Designing a minibinder for a Paenibacillus YgiT-type zinc finger protein

Target sequence: MRKTCRCGHVMELELRTVVYAKRVEIRNVPVFACTDCVSYEVLQPVKPDLKECISTLGEQPSKQDVSFGERNELADLFHEQLLAWPDATDREMEHRMQHAVEERINLLLDIMGYAQKSNDEEWIETTQRRLGQLSGFVWQAHFSNAV

Starting binder sequence: MLNIDRFVQWFAEMYPEMSEEDLESLKEFLENGGLAELLSMLFMAEAFGAFGEPNEEFMEENGLEIPLTEADEERLARHQ

This is the structural model for those sequences.
């Protein structure tokens, strides 16, 4: 999982701590970081959830730590793969992430069925949000171009 | 393996403005490995970066910063 930095070298996807308002450490945020300079870019698909996370914290938050994996399914999955396969190559990691996303979508679809049968509105809403975090880019990529 | 029929059914519920033709297009896309292709493009960032906010503006507007790591400090030292 790689891109080219403005400096011409490789950027690699990793987990970094992002600090909000000099008080909150948001851990495990997926970030492309250059292997040669100090350039970085937050992974585009997780940016909306990072905004939502800081929105819930408010403008004057208390000092605290938050795990971003609890707020975004892609970040959670990437963290799990890094822990499980710390020596995976970029191609191996890409393949493992593809598999992990598919399995998580299937699991969440099963969970949605149970939540609906239970008429548990909070559980339905939570599950819907988690599915959206893994599939919202499908809508954007497939149908924003389907004009 | 993605359960395509269930995913498409859920997708239809989330995006009720989609026509039956759009849903058939989505199903065919997924049957041809489209999710894996999208994830590959997503993690290459360059293709997806064309559609997203510039990173510097995103960080500044939201009061965010990323502390330098020990590796970053070493990179700076080698280039200074």
């Amino acid at each position: 999982m790689r891109k080219t930095c403005r400096c011409g070298h490789v950027m690699e996807l990793e987990l970094r701590t992002v600090v909000y308002a000099k008080r909150v450490e948001i851990r495990n945020v997926p970030v492309f970081a250059c292997t040669d300079c100090v350039s970085y870019e937050v992974l585009q698909p997780v940016k909306p959830d990072l905004k939502e996370c800081i929105s819930t914290l408010g403008e004057q938050p208390s000092k605290q730590d938050v795990s971003f994996g609890e707020r975004n399914e892609l970040a959670d999955l990437f963290h799990e793969q890094l822990l499980a396969w710390p020596d995976a190559t970029d191609r191996e990691m890409e393949h493992r992430m593809q598999h992990a996303v598919e399995e998580r979508i299937n699991l969440l679809l099963d969970i949605m069925g149970y939540a609906q049968k239970s008429n548990d509105e909070e559980w339905i809403e939570t599950t819907q949000r988690r599915l959206g975090q893994l599939s919202g880019f499908v809508w954007q990529a497939h149908f924003s171009n389907a004009v | 393996m993605l359960n395509i029929d269930r995913f498409v059914q859920w997708f239809a519920e989330m995006y009720p403005e989609m026509s039956e033709e759009d849903l058939e297009s989505l199903k065919e896309f997924l049957e041809n490995g489209g999710l894996a292709e999208l994830l590959s493009m997503l993690f290459m960032a360059e293709a997806f970066g064309a559609f997203g906010e510039p990173n510097e503006e995103f960080m500044e507007e939201n009061g965010l910063e990323i502390p330098l790591t020990e590796a970053d400090e070493e990179r700076l030292a080698r280039h200074q």

Every structure and every effect described here comes from comparing computed models of the complex, not from measurement.

1. If the starting binder carried M44->S + D72->E, would its binding get stronger? Prediction: yes, it would, and this design becomes the current lead. Position 44, in binder helix 3, only grazes target R2, K3 and F32 with either side chain. In helix 5, the longer E72 keeps the aspartate's salt bridge to target R16 and its contact with V38, while binder H79 loses its hydrogen bonds to target D36. These contacts do not explain the gain.

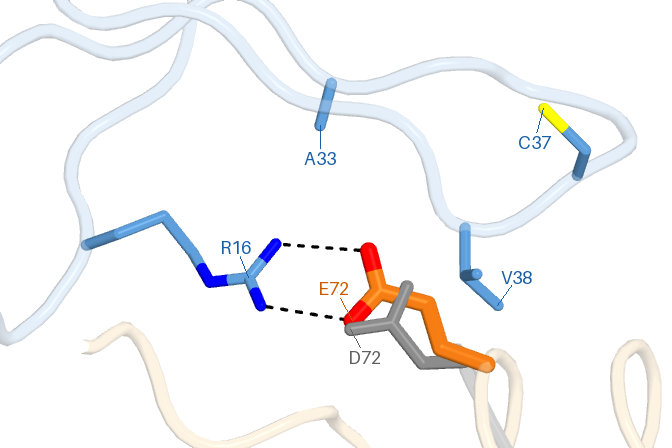
D72->E near target R16 and V38, with the old side chain gray, the new one orange and target residues blue. Here and below, any dashes link polar atoms that lie close in one sampled model; the description keeps to bonds found in a majority of the models.

2. What does M14->N + R75->K do to the interaction with the target? Prediction: nothing notable, so the current lead stays. In binder helix 1, N14 still rests against target Q128, and its amide adds a hydrogen bond there. In helix 5, K75 bonds to the backbone of target T35, where arginine reached that of C34 and C37. Both sites seem to accept another polar arrangement.

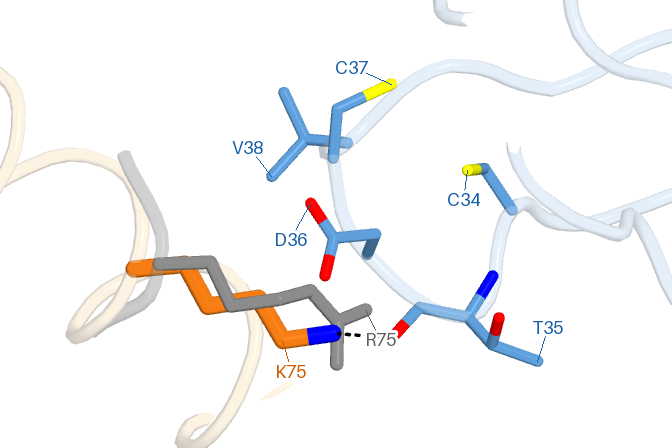
R75->K beside target C34, T35, D36 and C37.

3. Is F7->M + F11->I + M14->N + S44->E an improvement or a regression relative to the current lead? Prediction: a regression in binding. In binder helix 1, M7 keeps target S135 but loses I105, and I11 no longer reaches W139. N14 again bonds to target Q128, while E44 brings a negative charge up to target E94. Since N14 was tolerated in design 2, lost aromatic packing or charge repulsion is the likelier cause.

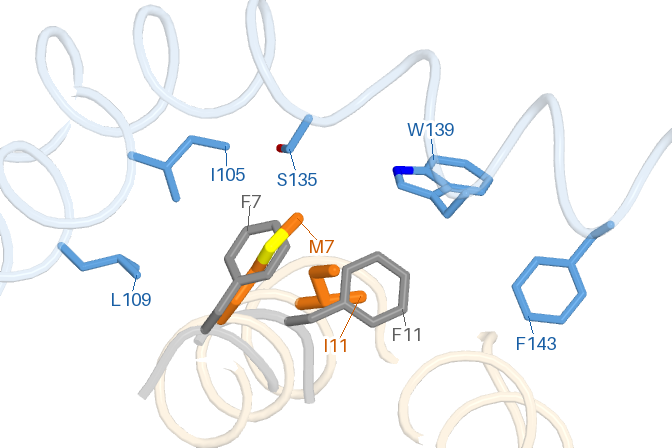
F7->M + F11->I with target I105, S135 and W139.

4. Is E65->I + I66->M expected to increase affinity for the target? Prediction: no shift is expected, and neither change is kept. Both lie in the binder's strand. I65 gives up a salt bridge to target K22 but preserves the backbone pairing with V19, and M66 covers target R16, V18, V31 and Y40 just as isoleucine does. The pairing and nonpolar cover may matter more than the charge.

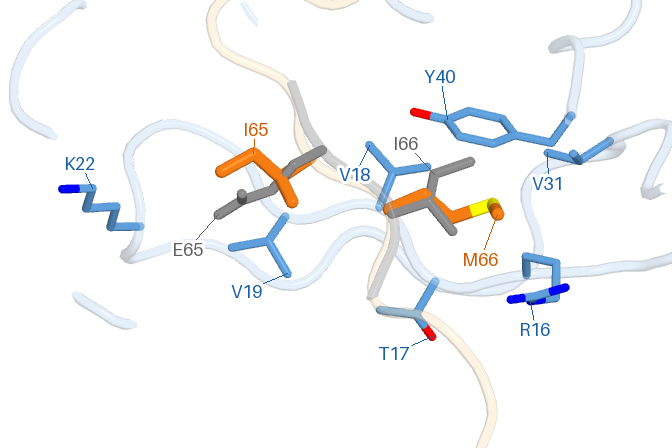
E65->I + I66->M along target R16, V18, V19, K22, V31 and Y40.

5. Would R6->K + E65->K outcompete the current lead for the target? Prediction: plausibly not, as they look evenly matched. In binder helix 1, K6 retains the salt bridge to target D110 and the contact with L109, but not arginine's hydrogen bond to the L109 backbone. K65 still pairs with target V19. Even reversing this charge is tolerated, further suggesting that the bridge to target K22 is dispensable.

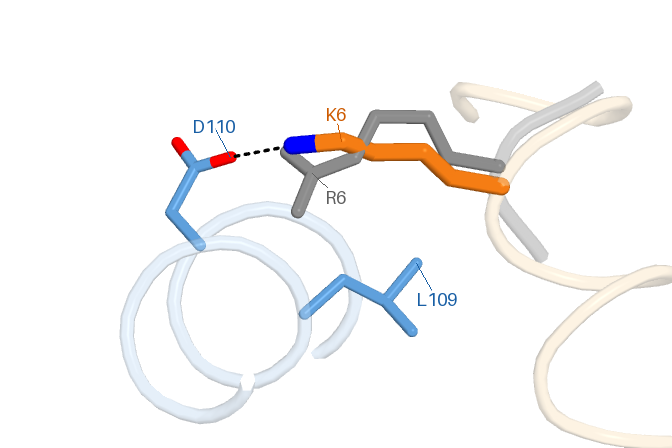
R6->K beside target L109 and D110.

6. Suppose R6->F + A36->L + E53->D + F58->Q were introduced. What would happen to binding? Prediction: it would probably weaken sharply. F6 cannot form the salt bridge to target D110, while L36 adds contact with target E102. In a binder loop, D53 loses backbone hydrogen bonds to target Q44 and K47 and the salt bridge to K51. In helix 4, Q58 replaces a ring lying against target K47, L50 and K51 with a hydrogen bond to K51. Binder N55 also lets go of target Y40, E41 and V42. Disruption around binder positions 53 to 58 is a plausible cause, though no change is tested alone.

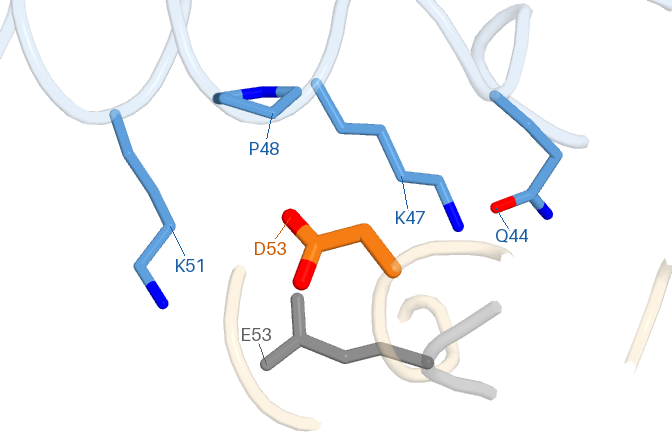
E53->D near target Q44, K47 and K51.

7. With L38->Y + E72->D, would the binder hold the target more strongly? Prediction: no, binding would be much as before, and the current lead stands. In binder helix 3, Y38 keeps target F137 but leaves V138 and A141. Binder F7 and L26 pick up target V138, perhaps compensating. D72 still bridges to target R16, so either acid seems to serve.

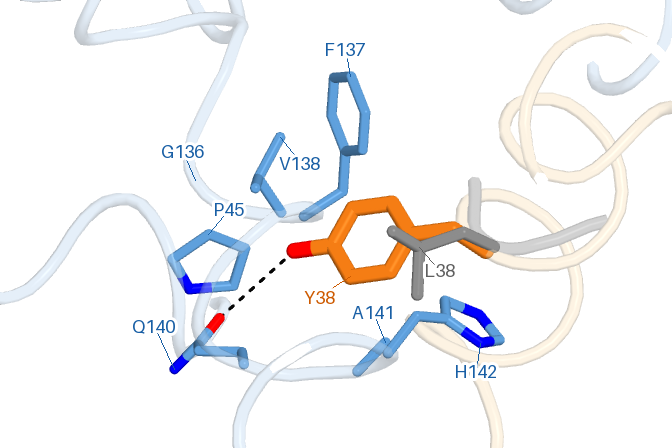
L38->Y with target F137, V138 and A141.

8. How does F11->I + A36->Y + L38->I + L64->F affect the interaction? Prediction: it loosens it. I11 still touches target W139 and I38 keeps leucine's partners, but Y36 loses the backbone hydrogen bond to target Q98. In the binder's strand, F64 trades target Y20 for V42 and I54. Binder E53 and F58 both lose target K51. The cause is unresolved, although I11 also appears in the weaker design 3.

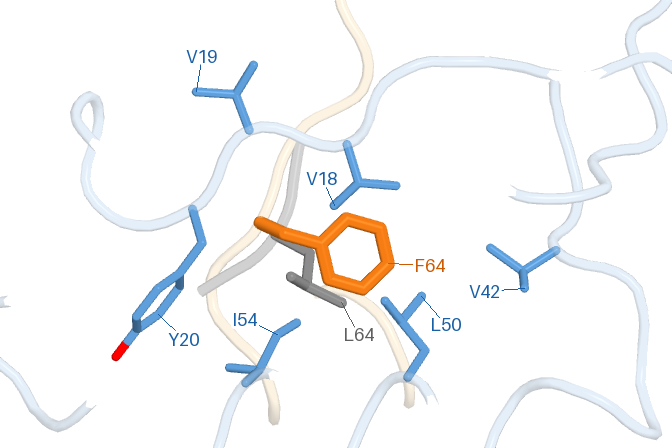
L64->F among target V18, Y20, V42, L50 and I54.

9. In terms of binding, does W10->F + S44->I + N62->Y + G63->R improve on the current lead or fall behind? Prediction: it falls behind. In binder helix 1, the smaller F10 still meets target L109 and L131, and in helix 4, Y62 still meets K51 and I54. I44 only skims the target. R63 keeps the backbone pairing with target A21 and adds contact with Y20 and a bond to the E59 backbone, while binder L64 slips off target L50. The contacts offer no clear explanation.

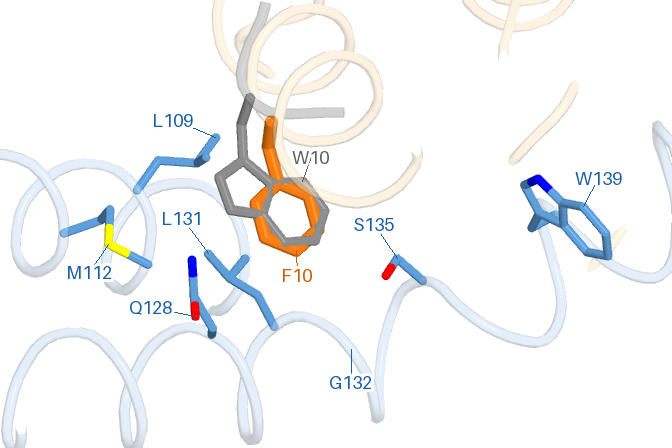
W10->F beside target L109 and L131.

10. Should A45->R + E53->R + E72->D + H79->F be expected to raise affinity? Prediction: no, a decrease is expected. R45, in a binder loop, loses alanine's fit against target K3 and F32. R53 loses the backbone bonds to target Q44 and K47 and the salt bridge to K51. D72 keeps its contacts, and position 79 has no lasting partner either way. Both new arginines sit near basic target residues, which may be unfavorable, and position 53 is again altered in a weaker design.

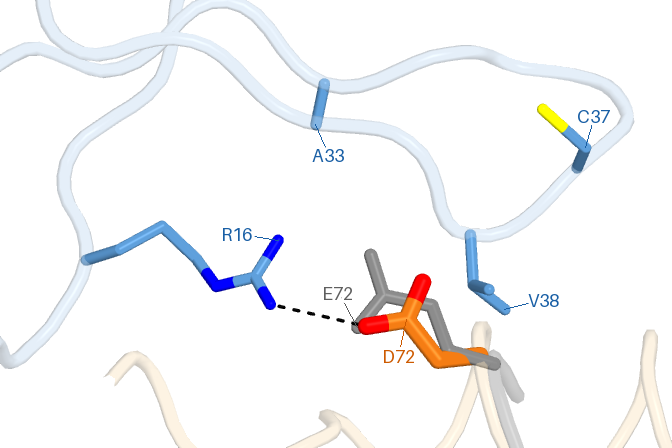
E72->D near target R16 and V38.

11. Would A45->G + A47->L + P67->D + L76->K beat the current lead in a contest for the target? Prediction: yes, plausibly, and it becomes the current lead with all four changes. In the loop after binder helix 3, L47 reaches target F137, which alanine did not, while G45 eases away from K3 and F32. Unlike proline, D67 has a backbone NH to donate, and it pairs with target T17, despite lying near the acidic E25. K76 makes no lasting contact. Binder F48 gains target Q44, and E74 takes over from E72 in bridging to target R16. Added nonpolar contact and longer backbone pairing are reasonable explanations, but neither is isolated.

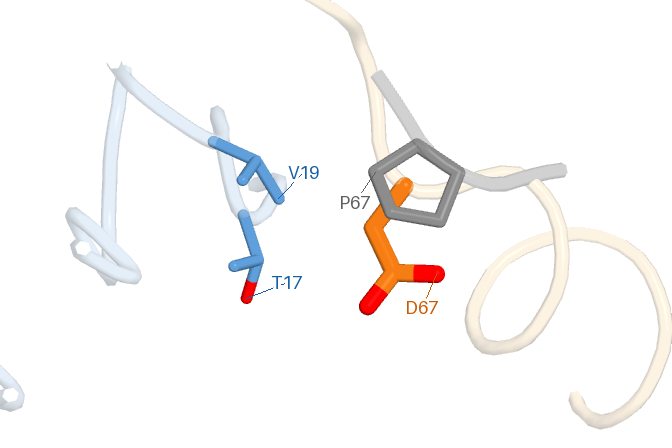
P67->D beside target T17 and V19.

12. What would become of binding if F51->Y + F58->W were introduced? Prediction: probably very little would change, so the current lead remains. Binder loop position 51 stays clear of the target with either ring. W58 keeps target K47 and L50 but loses K51, and binder E53 drops its backbone bond to target Q44. This patch appears to have room for a larger aromatic group without rewarding it.

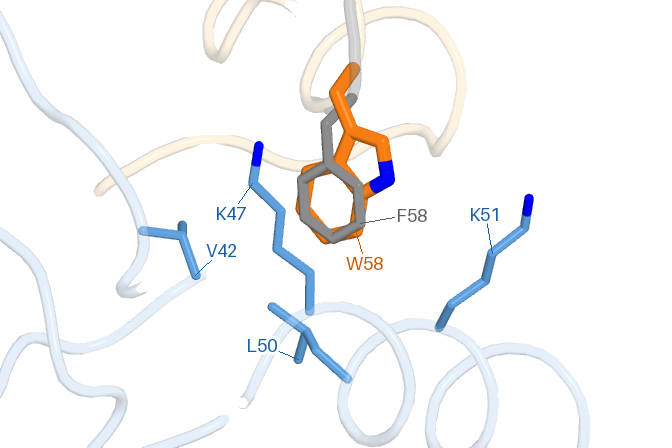
F58->W against target K47, L50 and K51.

13. If the binder carried F48->L + D67->H, would it bind more tightly? Prediction: no, binding would stay level, and the changes are set aside. In the binder loop, L48 gives up the ring's packing against target Q44 and P45. H67 keeps the pairing with target T17, adds a backbone bond to R16 and removes the negative charge near E25. A loss and a gain may cancel, or both may be minor.

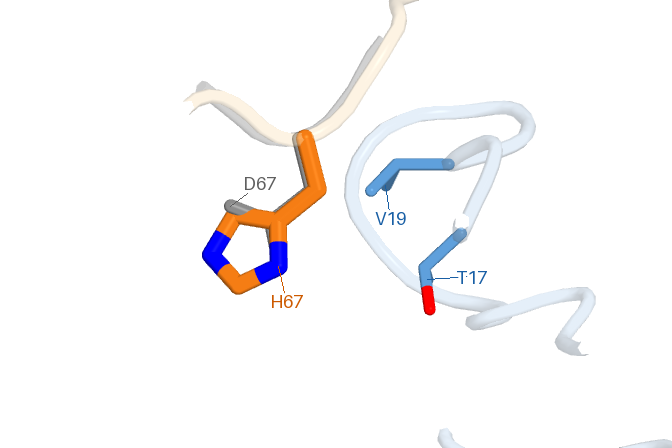
D67->H beside target T17 and V19.

14. What does L38->I + F58->W do to the interaction? Prediction: nothing notable, and the current lead holds. I38 meets target F137, V138 and A141 as leucine does, so this nonpolar patch seems indifferent to the branching. W58 again keeps target K47 and L50. Elsewhere, binder R6 loses its bridge to target D110 and binder W10 leaves target Q128, with no evident net cost.

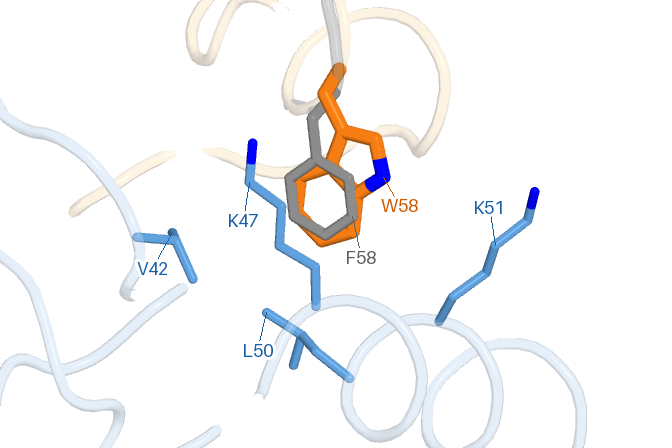
F58->W with target K47, L50 and K51.

15. Is M14->N + F58->W a step up or down in binding from the current lead? Prediction: neither, it performs on par and is not adopted. N14 adds its hydrogen bond to target Q128, and W58 rests on target K47 and L50 without K51. Each has now been tolerated with different companions, which suggests that both are close to neutral.

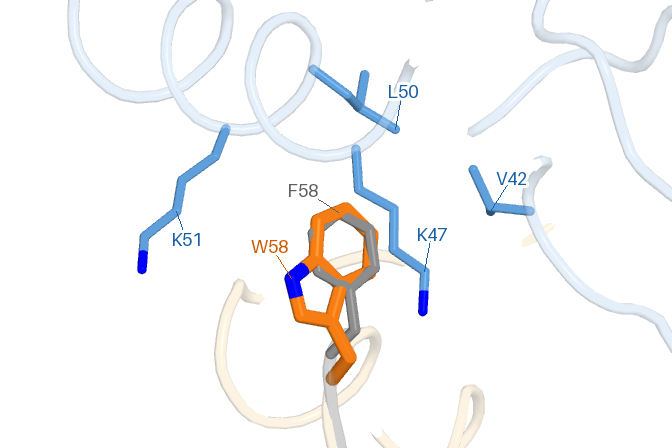
F58->W next to target V42, K47, L50 and K51.

16. Is an increase in affinity expected from S25->R + G63->I + D67->Q + L68->A? Prediction: no change is expected, leaving the current lead in place. In binder helix 2, R25 swaps a hydrogen bond to target H142 for contact with F143. I63 keeps the pairing with target A21 and adds contact with Y20, so glycine appears unnecessary here. Q67 keeps the pairing with target T17 without the negative charge, and A68 only brushes target Y40.

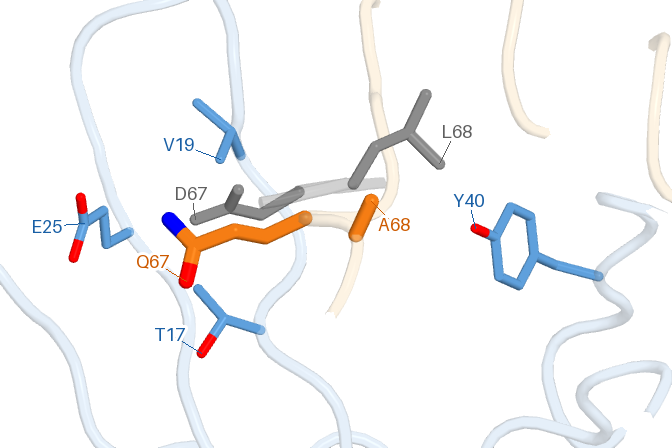
D67->Q + L68->A near target T17, E25 and Y40.

17. Would E13->K + L64->F outcompete the current lead? Prediction: plausibly not, since they look evenly matched, and the current lead is retained. In binder helix 1, K13 loses a marginal contact with target Q116. F64 keeps target V18, Y20 and L50 and extends to K51 and I54, but binder N62 loses target I54 and G63 unpairs from target A21. The larger ring may gain contact at its neighbors' expense.

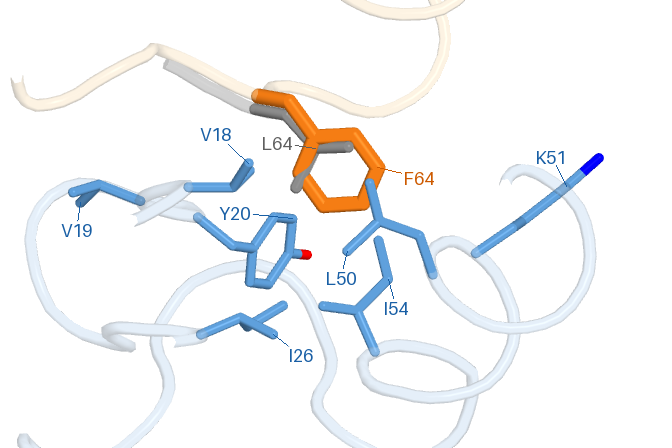
L64->F among target V18, Y20, L50, K51 and I54.

18. Suppose the binder took on R6->H + E70->Q. What would happen to its binding? Prediction: probably little change at all, so neither is carried forward. H6 still touches target L109 but loses the hydrogen bond to its backbone and the bridge to D110. In binder helix 5, Q70 bonds to the target L15 backbone instead of T17. The D110 bridge looks optional, making its loss an unlikely sole cause for the fall in design 6.

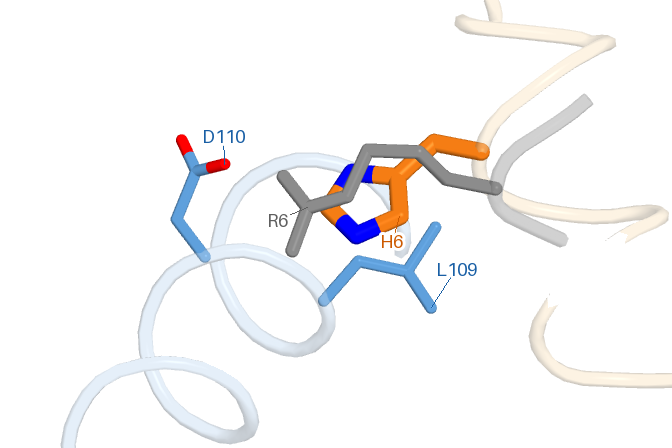
R6->H beside target L109 and D110.

19. Would A36->S + L39->M + P54->S + D67->K strengthen binding? Prediction: no, it would hold steady, and the current lead stays. In binder helix 3, S36 keeps the backbone bond to target Q98, and M39 fits against Q98, V101 and F137 as leucine does. S54, like proline, only skims target K47. K67 preserves the pairing with target T17 and turns the like-charge encounter with E25 into a salt bridge. With D, H, Q and K all comparable, position 67 seems to contribute through its backbone.

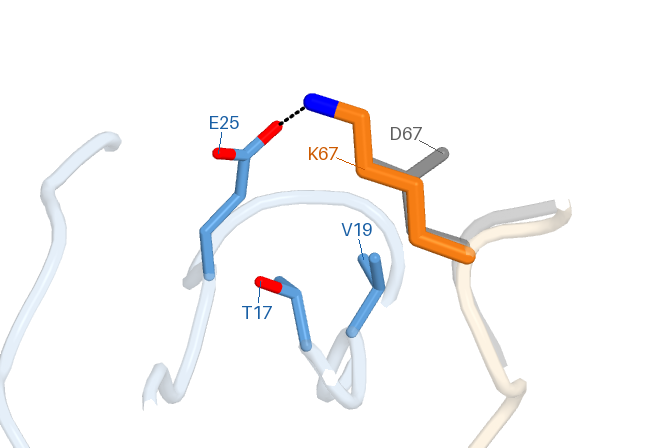
D67->K with target T17, V19 and E25.

The best design overall is design 11, which has a confidently modelled interface and is predicted to bind better than the start. It carries M44->S + D72->E from design 1, together with A45->G + A47->L + P67->D + L76->K.

Final binder sequence: MLNIDRFVQWFAEMYPEMSEEDLESLKEFLENGGLAELLSMLFSGELFGAFGEPNEEFMEENGLEIDLTEAEEERKARHQ

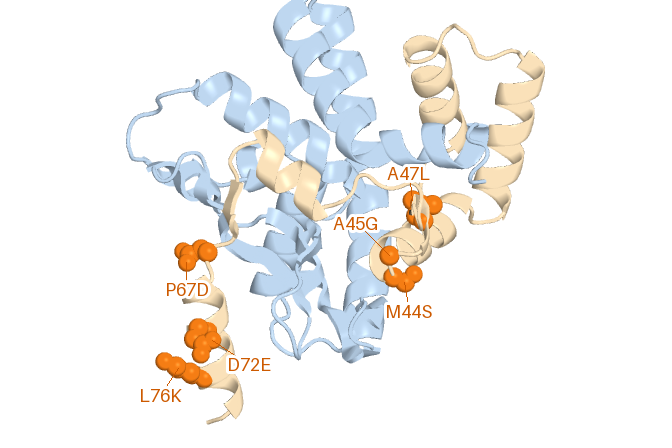
The final complex, with the target pale blue, the binder pale orange and side chains that differ from the start as orange spheres.

For this target, the predictions favor nonpolar cover of its helices. Binder F7, W10 and F11 lie against target I105, L109, L131, V138 and W139, and aromatic rings are the safer choice there. Binder L35, L38, L39, L42 and L47 surround target F137, with isoleucine tolerated at 38 and methionine at 39. Around target L50, the models favor an aromatic residue at binder position 58 and leucine or phenylalanine at 64, with E53 and N55 hydrogen bonding nearby.

They also favor backbone pairing of binder positions 63, 65 and 67 with target A21, V19 and T17. Side chains can vary at these positions, although only residues other than proline make the T17 pairing. The salt bridges to target K22, E25 and D110 appear optional.

The predictions argue against replacing E53, putting glutamine at 58, shrinking the aromatic residues of helix 1, or placing an acid at 44 near target E94. Each of these occurs only alongside other changes, so the individual cautions remain inferences.